The target is a DUF1854 domain-containing protein from Phycisphaerae, and the sequence studied may be a single domain of it.

Target sequence: MKDVQRKSEPEAPGLVRLERNPAGQLVVHLPGSEAPVVDAGAARCFPWSMPDQYVSLRNADGKELVLLRSLDELDPASRKILDEELQGKVFNPVITRVVEFKHEFGVTNVTAETDRGTVTFQIRSRDDVRVLSDRRALLRDADGNSYELSDLDALDPASRKHLQQYF

Starting binder sequence: SLNYEELKEAMIKVEKAFLKAMKTGEYKEVYKEAKELRKILEKNKKVAKRAIDFMLEVIQILMDMAKKEIEAQQ

The site combines strands and loops. One target loop runs from C45 to M50 and exposes the aromatic residues F46 and W48, another carries F91, and the arginines R116, R130 and R140 add positive charge. The helical binder meets this surface with helices 1 and 3. All structures and binding outcomes here are computed, and none is measured. Each variant is built on, and compared with, the best design so far, termed the incumbent.

## Variant 1: F18→H

Binder F18, in helix 1, rests against target F46. With histidine in its place, predicted affinity falls sharply relative to the incumbent. No reliable binding arrangement emerges, plausibly because the smaller, more polar ring is a poor partner for a hydrophobic phenylalanine.

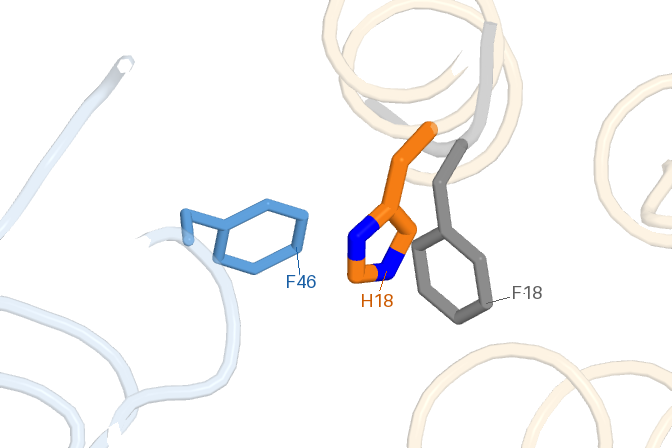
F18→H beside target F46, with the old side chain gray, the new one orange and target residues blue. Throughout, dashed lines are the polar contacts of just the one model drawn; a bond that most other predictions lack is treated as absent in the text.

## Variant 2: A48→I and L62→E

Binder A48, in a loop, grazes target D115 and R116, while L62 in helix 3 lies against target C45 and F46. Under these substitutions, the modelled interface becomes much weaker. The binder has no dependable placement. Burying a carboxylate against nonpolar residues is a likely cost, although the bulkier isoleucine may contribute.

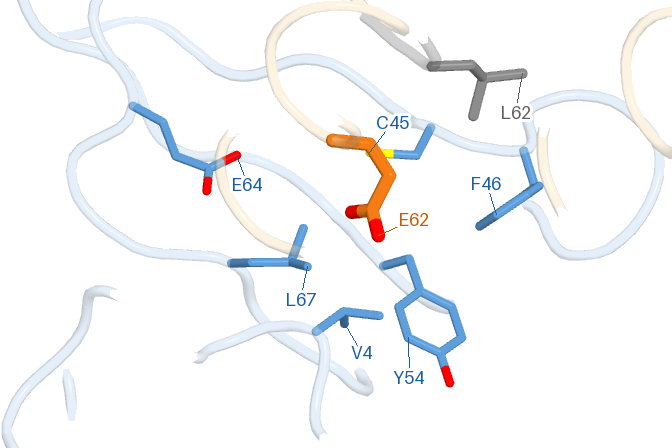
L62→E with target C45, F46, Y54 and L67.

## Variant 3: Y4→H and K8→E

In helix 1, binder Y4 contacts target R116, and K8 lies against target W48 while hydrogen bonding to N145. The pair appears to boost predicted binding, and this variant becomes the incumbent.

The binder shifts position. H4 now meets target F91, and E8 contacts and hydrogen bonds to W48 while forming a salt bridge with R116. Binder R50 also gains a salt bridge to target E148. An acid probably suits this arginine-rich surface better than lysine does, but neither substitution is tested alone.

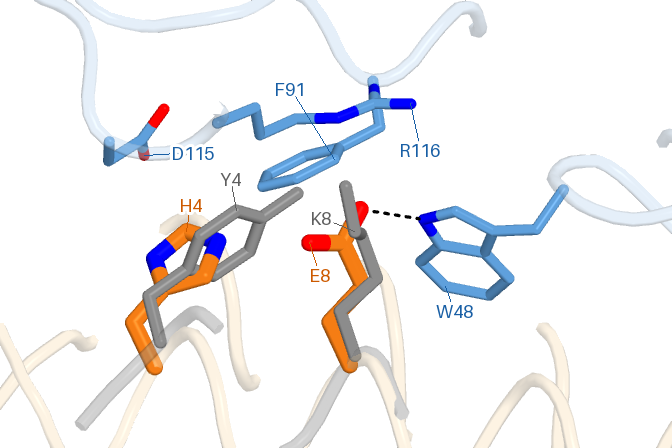
Y4→H and K8→E with target W48, F91, D115 and R116.

## Variant 4: I61→L

Binder I61, in helix 3, only brushes target A43, C45 and R58. For the leucine variant, computed affinity falls. L61 settles against C45, but binder E8 loses its hydrogen bond to target W48. The local contacts do not explain that distant loss, and the incumbent stands.

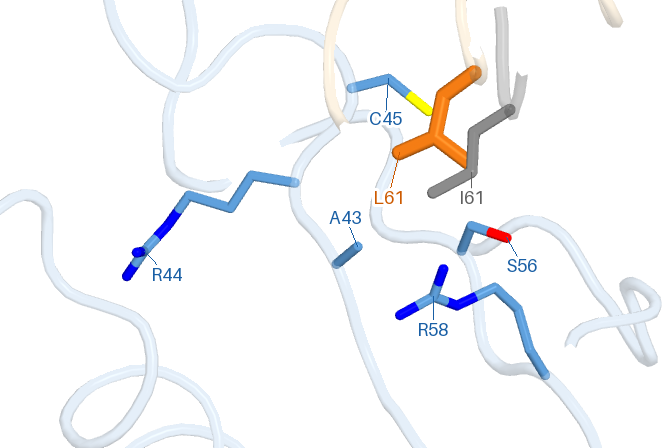
I61→L with target A43, C45 and R58.

## Variant 5: L19→Y and L62→Y

Binder L19, in helix 1, contacts target F46 and M50, and L62 meets C45 and F46 from helix 3. With tyrosine at both positions, the predicted interface becomes far weaker. No convincing complex forms. The larger rings may crowd F46, though either could be responsible.

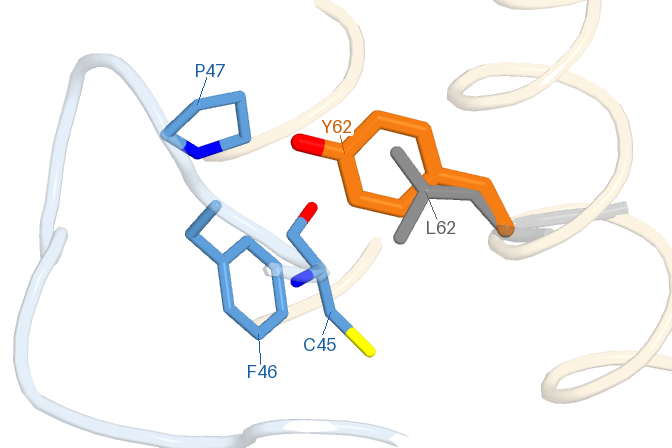
L62→Y with target C45, F46 and P47.

## Variant 6: E15→D and F18→H

Binder E15, in helix 1, lies along target F46, W48 and S49, hydrogen bonding to the backbone of W48 and S49 and to the S49 side chain. Binder F18 adjoins F46. The combination appears to compromise predicted binding severely, leaving the placement uncertain. Aspartate may be too short to reach the loop, but F18→H alone has a similar effect, so its role is unresolved.

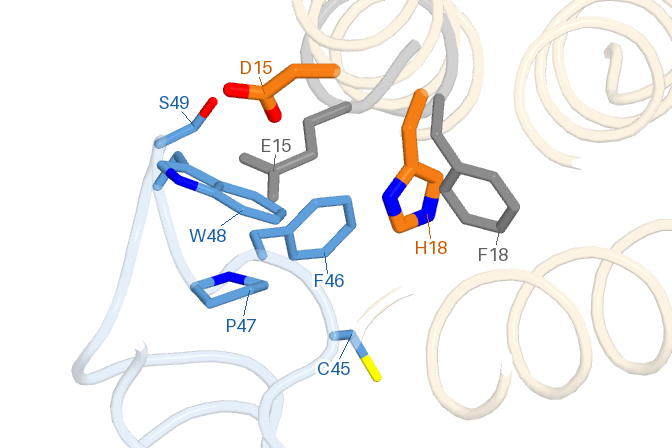
E15→D and F18→H with target F46, W48 and S49.

## Variant 7: L19→N

This substitution replaces the binder leucine that touches target F46 and M50 with a small amide. Predicted affinity drops steeply, and no stable placement is identified. Asparagine probably covers these nonpolar side chains poorly. Together with the tyrosine variant, this suggests that both size and hydrophobicity matter here.

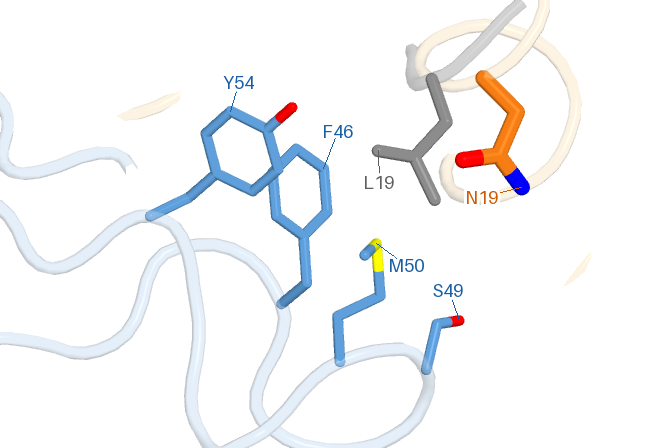
L19→N with target F46, S49 and M50.

## Variant 8: E15→Q and R50→L

Binder E15 hydrogen bonds to the target's W48–S49 segment, and R50 in helix 3 pairs with target E148. Under the two substitutions, the computed interface weakens greatly. The model offers no trustworthy arrangement. Glutamine keeps glutamate's length but not its charge, and leucine cannot form a salt bridge, so either loss could matter.

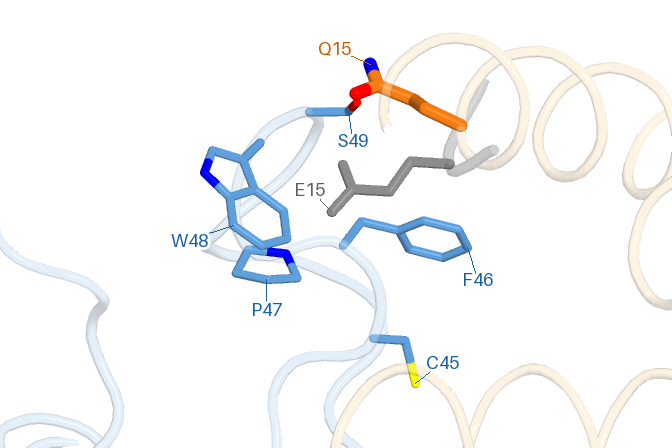
E15→Q with target F46, W48 and S49.

## Variant 9: E15→M and V58→I

Binder E15 lies along the target's F46–S49 segment, and V58 in helix 3 sits against target P47. These substitutions appear to impair predicted binding heavily, with no well-defined complex. Methionine cannot reproduce the carboxylate's hydrogen bonds, and isoleucine may crowd the proline, but the effects are not separated.

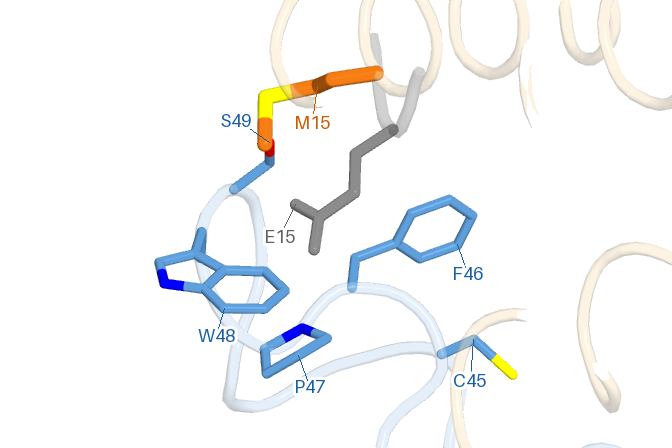
E15→M with target F46, P47, W48 and S49.

## Variant 10: E15→L

Here binder E15, with its hydrogen bonds to target W48 and S49, is replaced on its own. For the leucine variant, expected affinity falls far below the incumbent's. The binder cannot be placed reliably, which suggests that nonpolar contact does not compensate for leaving the loop's polar groups without a partner.

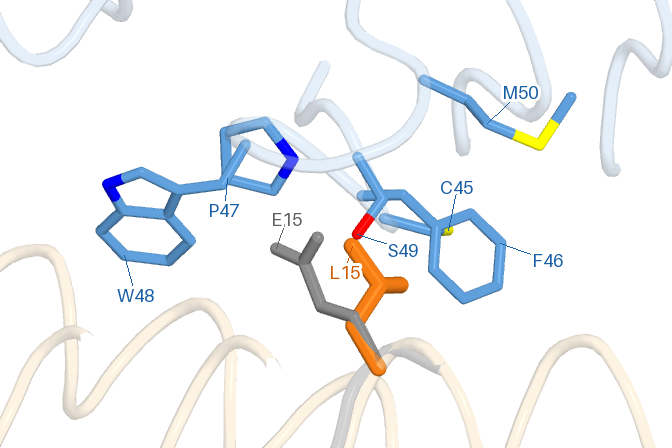
E15→L with target F46, W48, S49 and M50.

## Variant 11: R50→K and V58→Y

In helix 3, binder R50 forms a salt bridge with target E148, and V58 contacts target P47. With lysine and tyrosine, the modelled interface becomes much weaker. No credible arrangement remains. Since lysine preserves the charge, a tyrosine too large for the space beside P47 is the likelier cause, though this is not isolated.

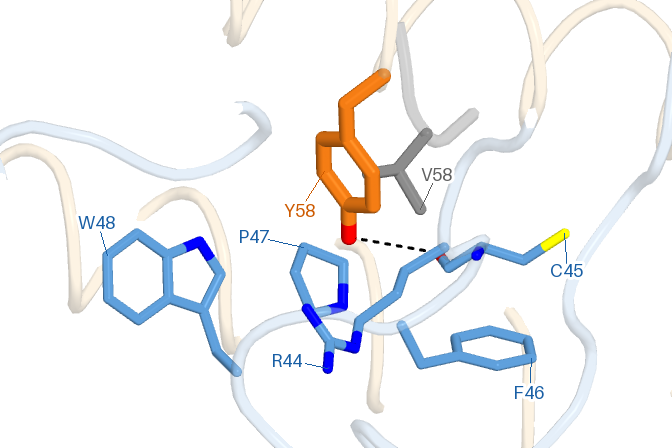
V58→Y with target F46, P47 and W48.

## Variant 12: A51→D

Binder A51, in helix 3, touches target F91. Aspartate appears to strengthen predicted binding, and the variant becomes the incumbent.

D51 retains the F91 contact, and binder E8 and M55 now reach that ring too. However, D51 lies near the like-charged target D115, and E8 loses its salt bridge to R116. Closer packing around F91 may outweigh these costs, although the contacts do not show why aspartate brings it about.

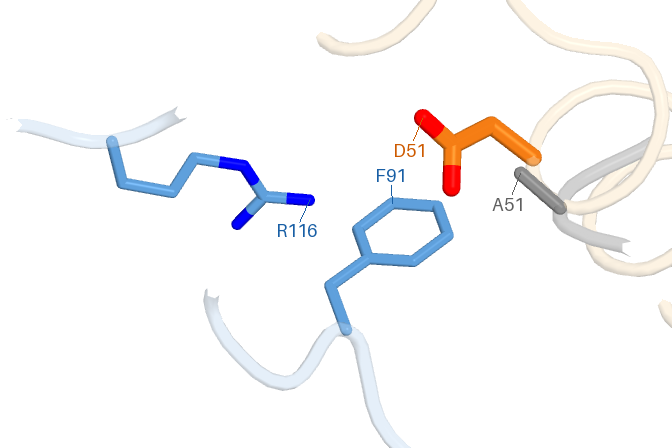
A51→D with target F91 and R116.

## Variant 13: E15→W

A large aromatic residue replaces binder E15, the hydrogen-bonding partner of target W48 and S49. Predicted affinity falls markedly, and the complex is unresolved. As with leucine, the missing carboxylate is the probable cause, and the bulk of the indole may add to the penalty.

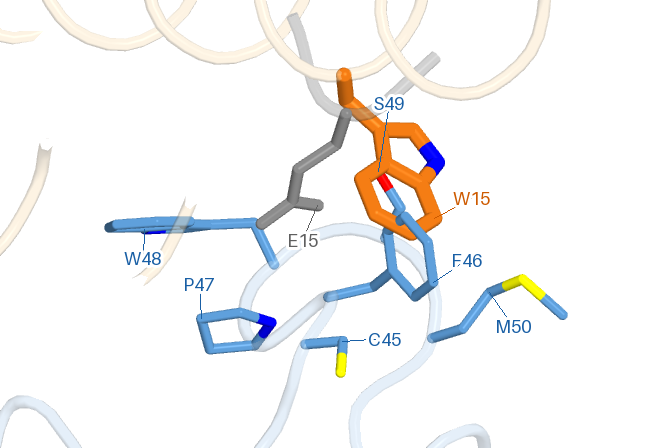
E15→W with target F46, W48, S49 and M50.

## Variant 14: E15→I and I61→Q

Binder E15 engages target F46, W48 and S49, while I61 contacts C45 in this incumbent. Under these substitutions, the predicted interface becomes far weaker. No dependable placement is found. Loss of the E15 hydrogen bonds would fit the earlier variants, though a polar residue at 61 may also count.

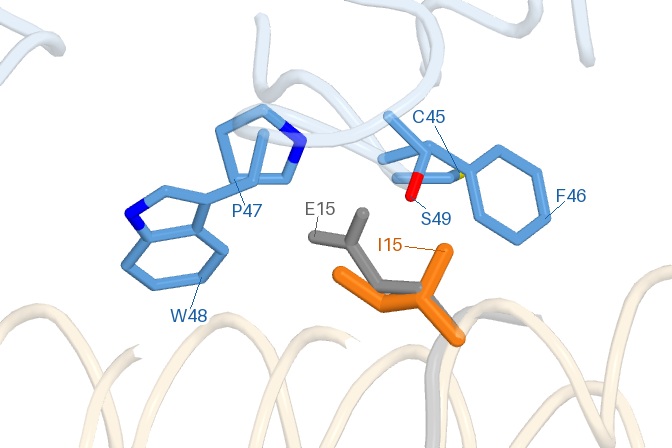
E15→I with target F46, W48 and S49.

## Variant 15: A34→L and K43→S

Binder A34 and K43 lie in helix 2, and neither makes persistent contact with the target. The pair appears to boost computed binding, and both substitutions are carried forward in a new incumbent.

The new side chains also stay off the interface. Elsewhere, binder H4 gains a hydrogen bond to the backbone of target G144, and E5 contacts and forms a salt bridge with R140, while E8 leaves F91. Altered packing within the binder may reposition helix 1, but the contacts establish neither the mechanism nor which substitution matters.

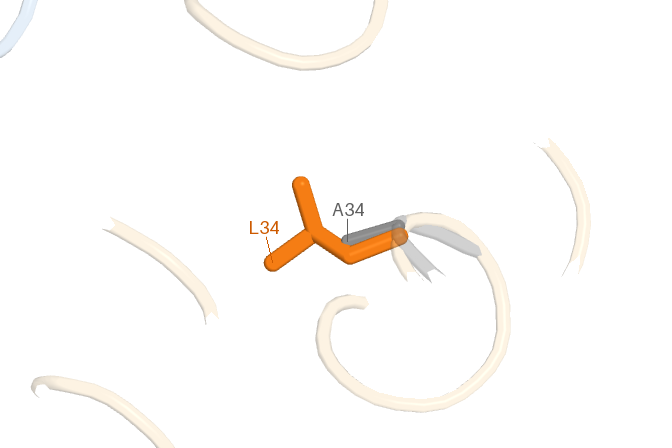
A34→L, with no target residue close enough to be drawn.

## Variant 16: E8→S and E9→L

Binder E8 now hydrogen bonds to target W48, N92 and S146, contacts W48 and L138, and forms a salt bridge with R140. Its neighbor E9 lies against target R130 and R140, pairing with both charges. For this variant, predicted affinity falls.

S8 only skims W48 and F91, L9 makes no lasting contact, and binder H4 loses its bond to target G144. Removing both acids from a basic patch probably explains the decline, and the incumbent is kept.

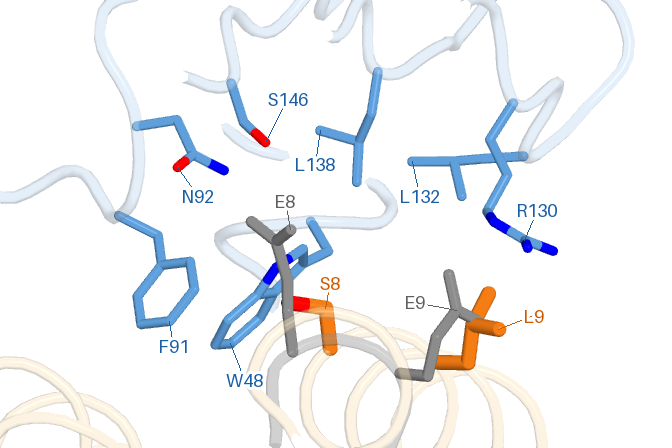
E8→S and E9→L with target W48, N92, R130, L138 and S146.

## Variant 17: E9→R and I61→V

Binder E9 forms salt bridges with target R130 and R140, and I61 lightly touches target A43, R44, C45 and R58. Under these substitutions, the modelled interface becomes much weaker.

V61 contacts C45 and R58, and binder E8, E57 and M65 gain contacts with target F91, A43 and L67, respectively. R9, however, has no sustained partner, and binder H4, E5 and E8 lose contacts with target G144, R140 and L138, respectively. Losing the acid, compounded by repulsion between arginines, is the likely cause, although valine's share is unknown.

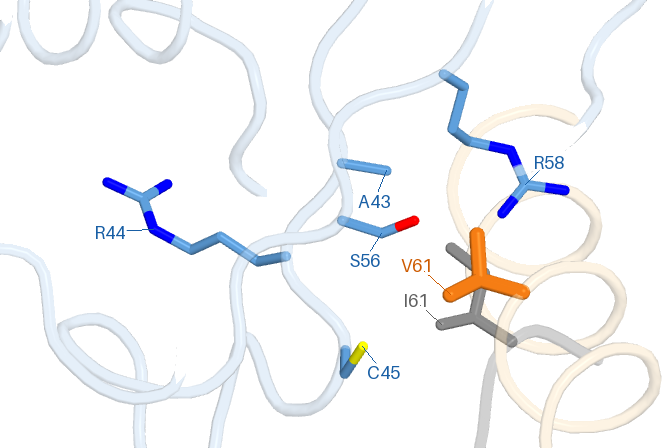
I61→V with target A43, R44, C45 and R58.

## The resulting design and its requirements

The best design is variant 15, which carries Y4→H, K8→E, A34→L, K43→S and A51→D. It is predicted to bind far better than the starting design, with a confidently modelled interface.

Final binder sequence: SLNHEELEEAMIKVEKAFLKAMKTGEYKEVYKELKELRKILESNKKVAKRDIDFMLEVIQILMDMAKKEIEAQQ

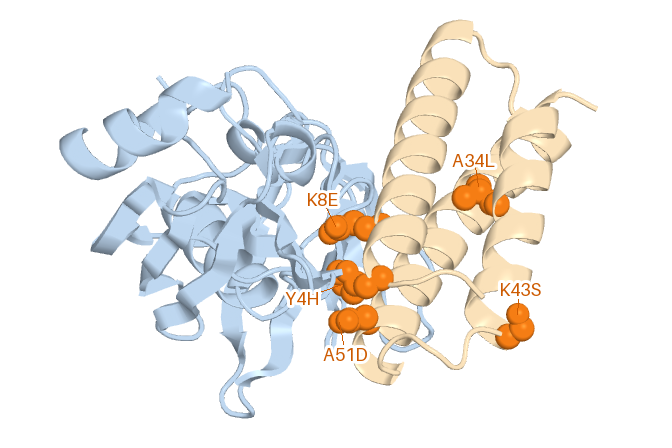
The whole final complex, with the target pale blue, the binder pale orange and side chains that differ from the start as orange spheres.

The predictions favor a binder that surrounds the target's C45–M50 loop with closely fitted hydrophobic residues. Binder F18, L19, M22 and L62 cover F46, V58 meets P47, and M11, I12, F54 and M55 enclose W48. Within this nonpolar surface, position 15 calls for glutamate, which hydrogen bonds to W48 and S49. Every variant that replaces it fares far worse in the models, although only leucine and tryptophan are tested alone.

Beside this core, the predictions favor acids at binder positions 5, 8 and 9, facing target R140 and R130, and contact with target F91 from H4, D51, F54 and M55. Isoleucine is preferred to leucine at 61, and the helix 2 pair L34 and S43 appears to help indirectly.

The changes to avoid are loss of E15 and more polar residues at 18 or 19. On the less direct evidence of paired substitutions, the predictions also disfavor bulky aromatics at 19, 58 or 62, a charge at 62, and neutral or basic replacements for the glutamates facing the target's arginines.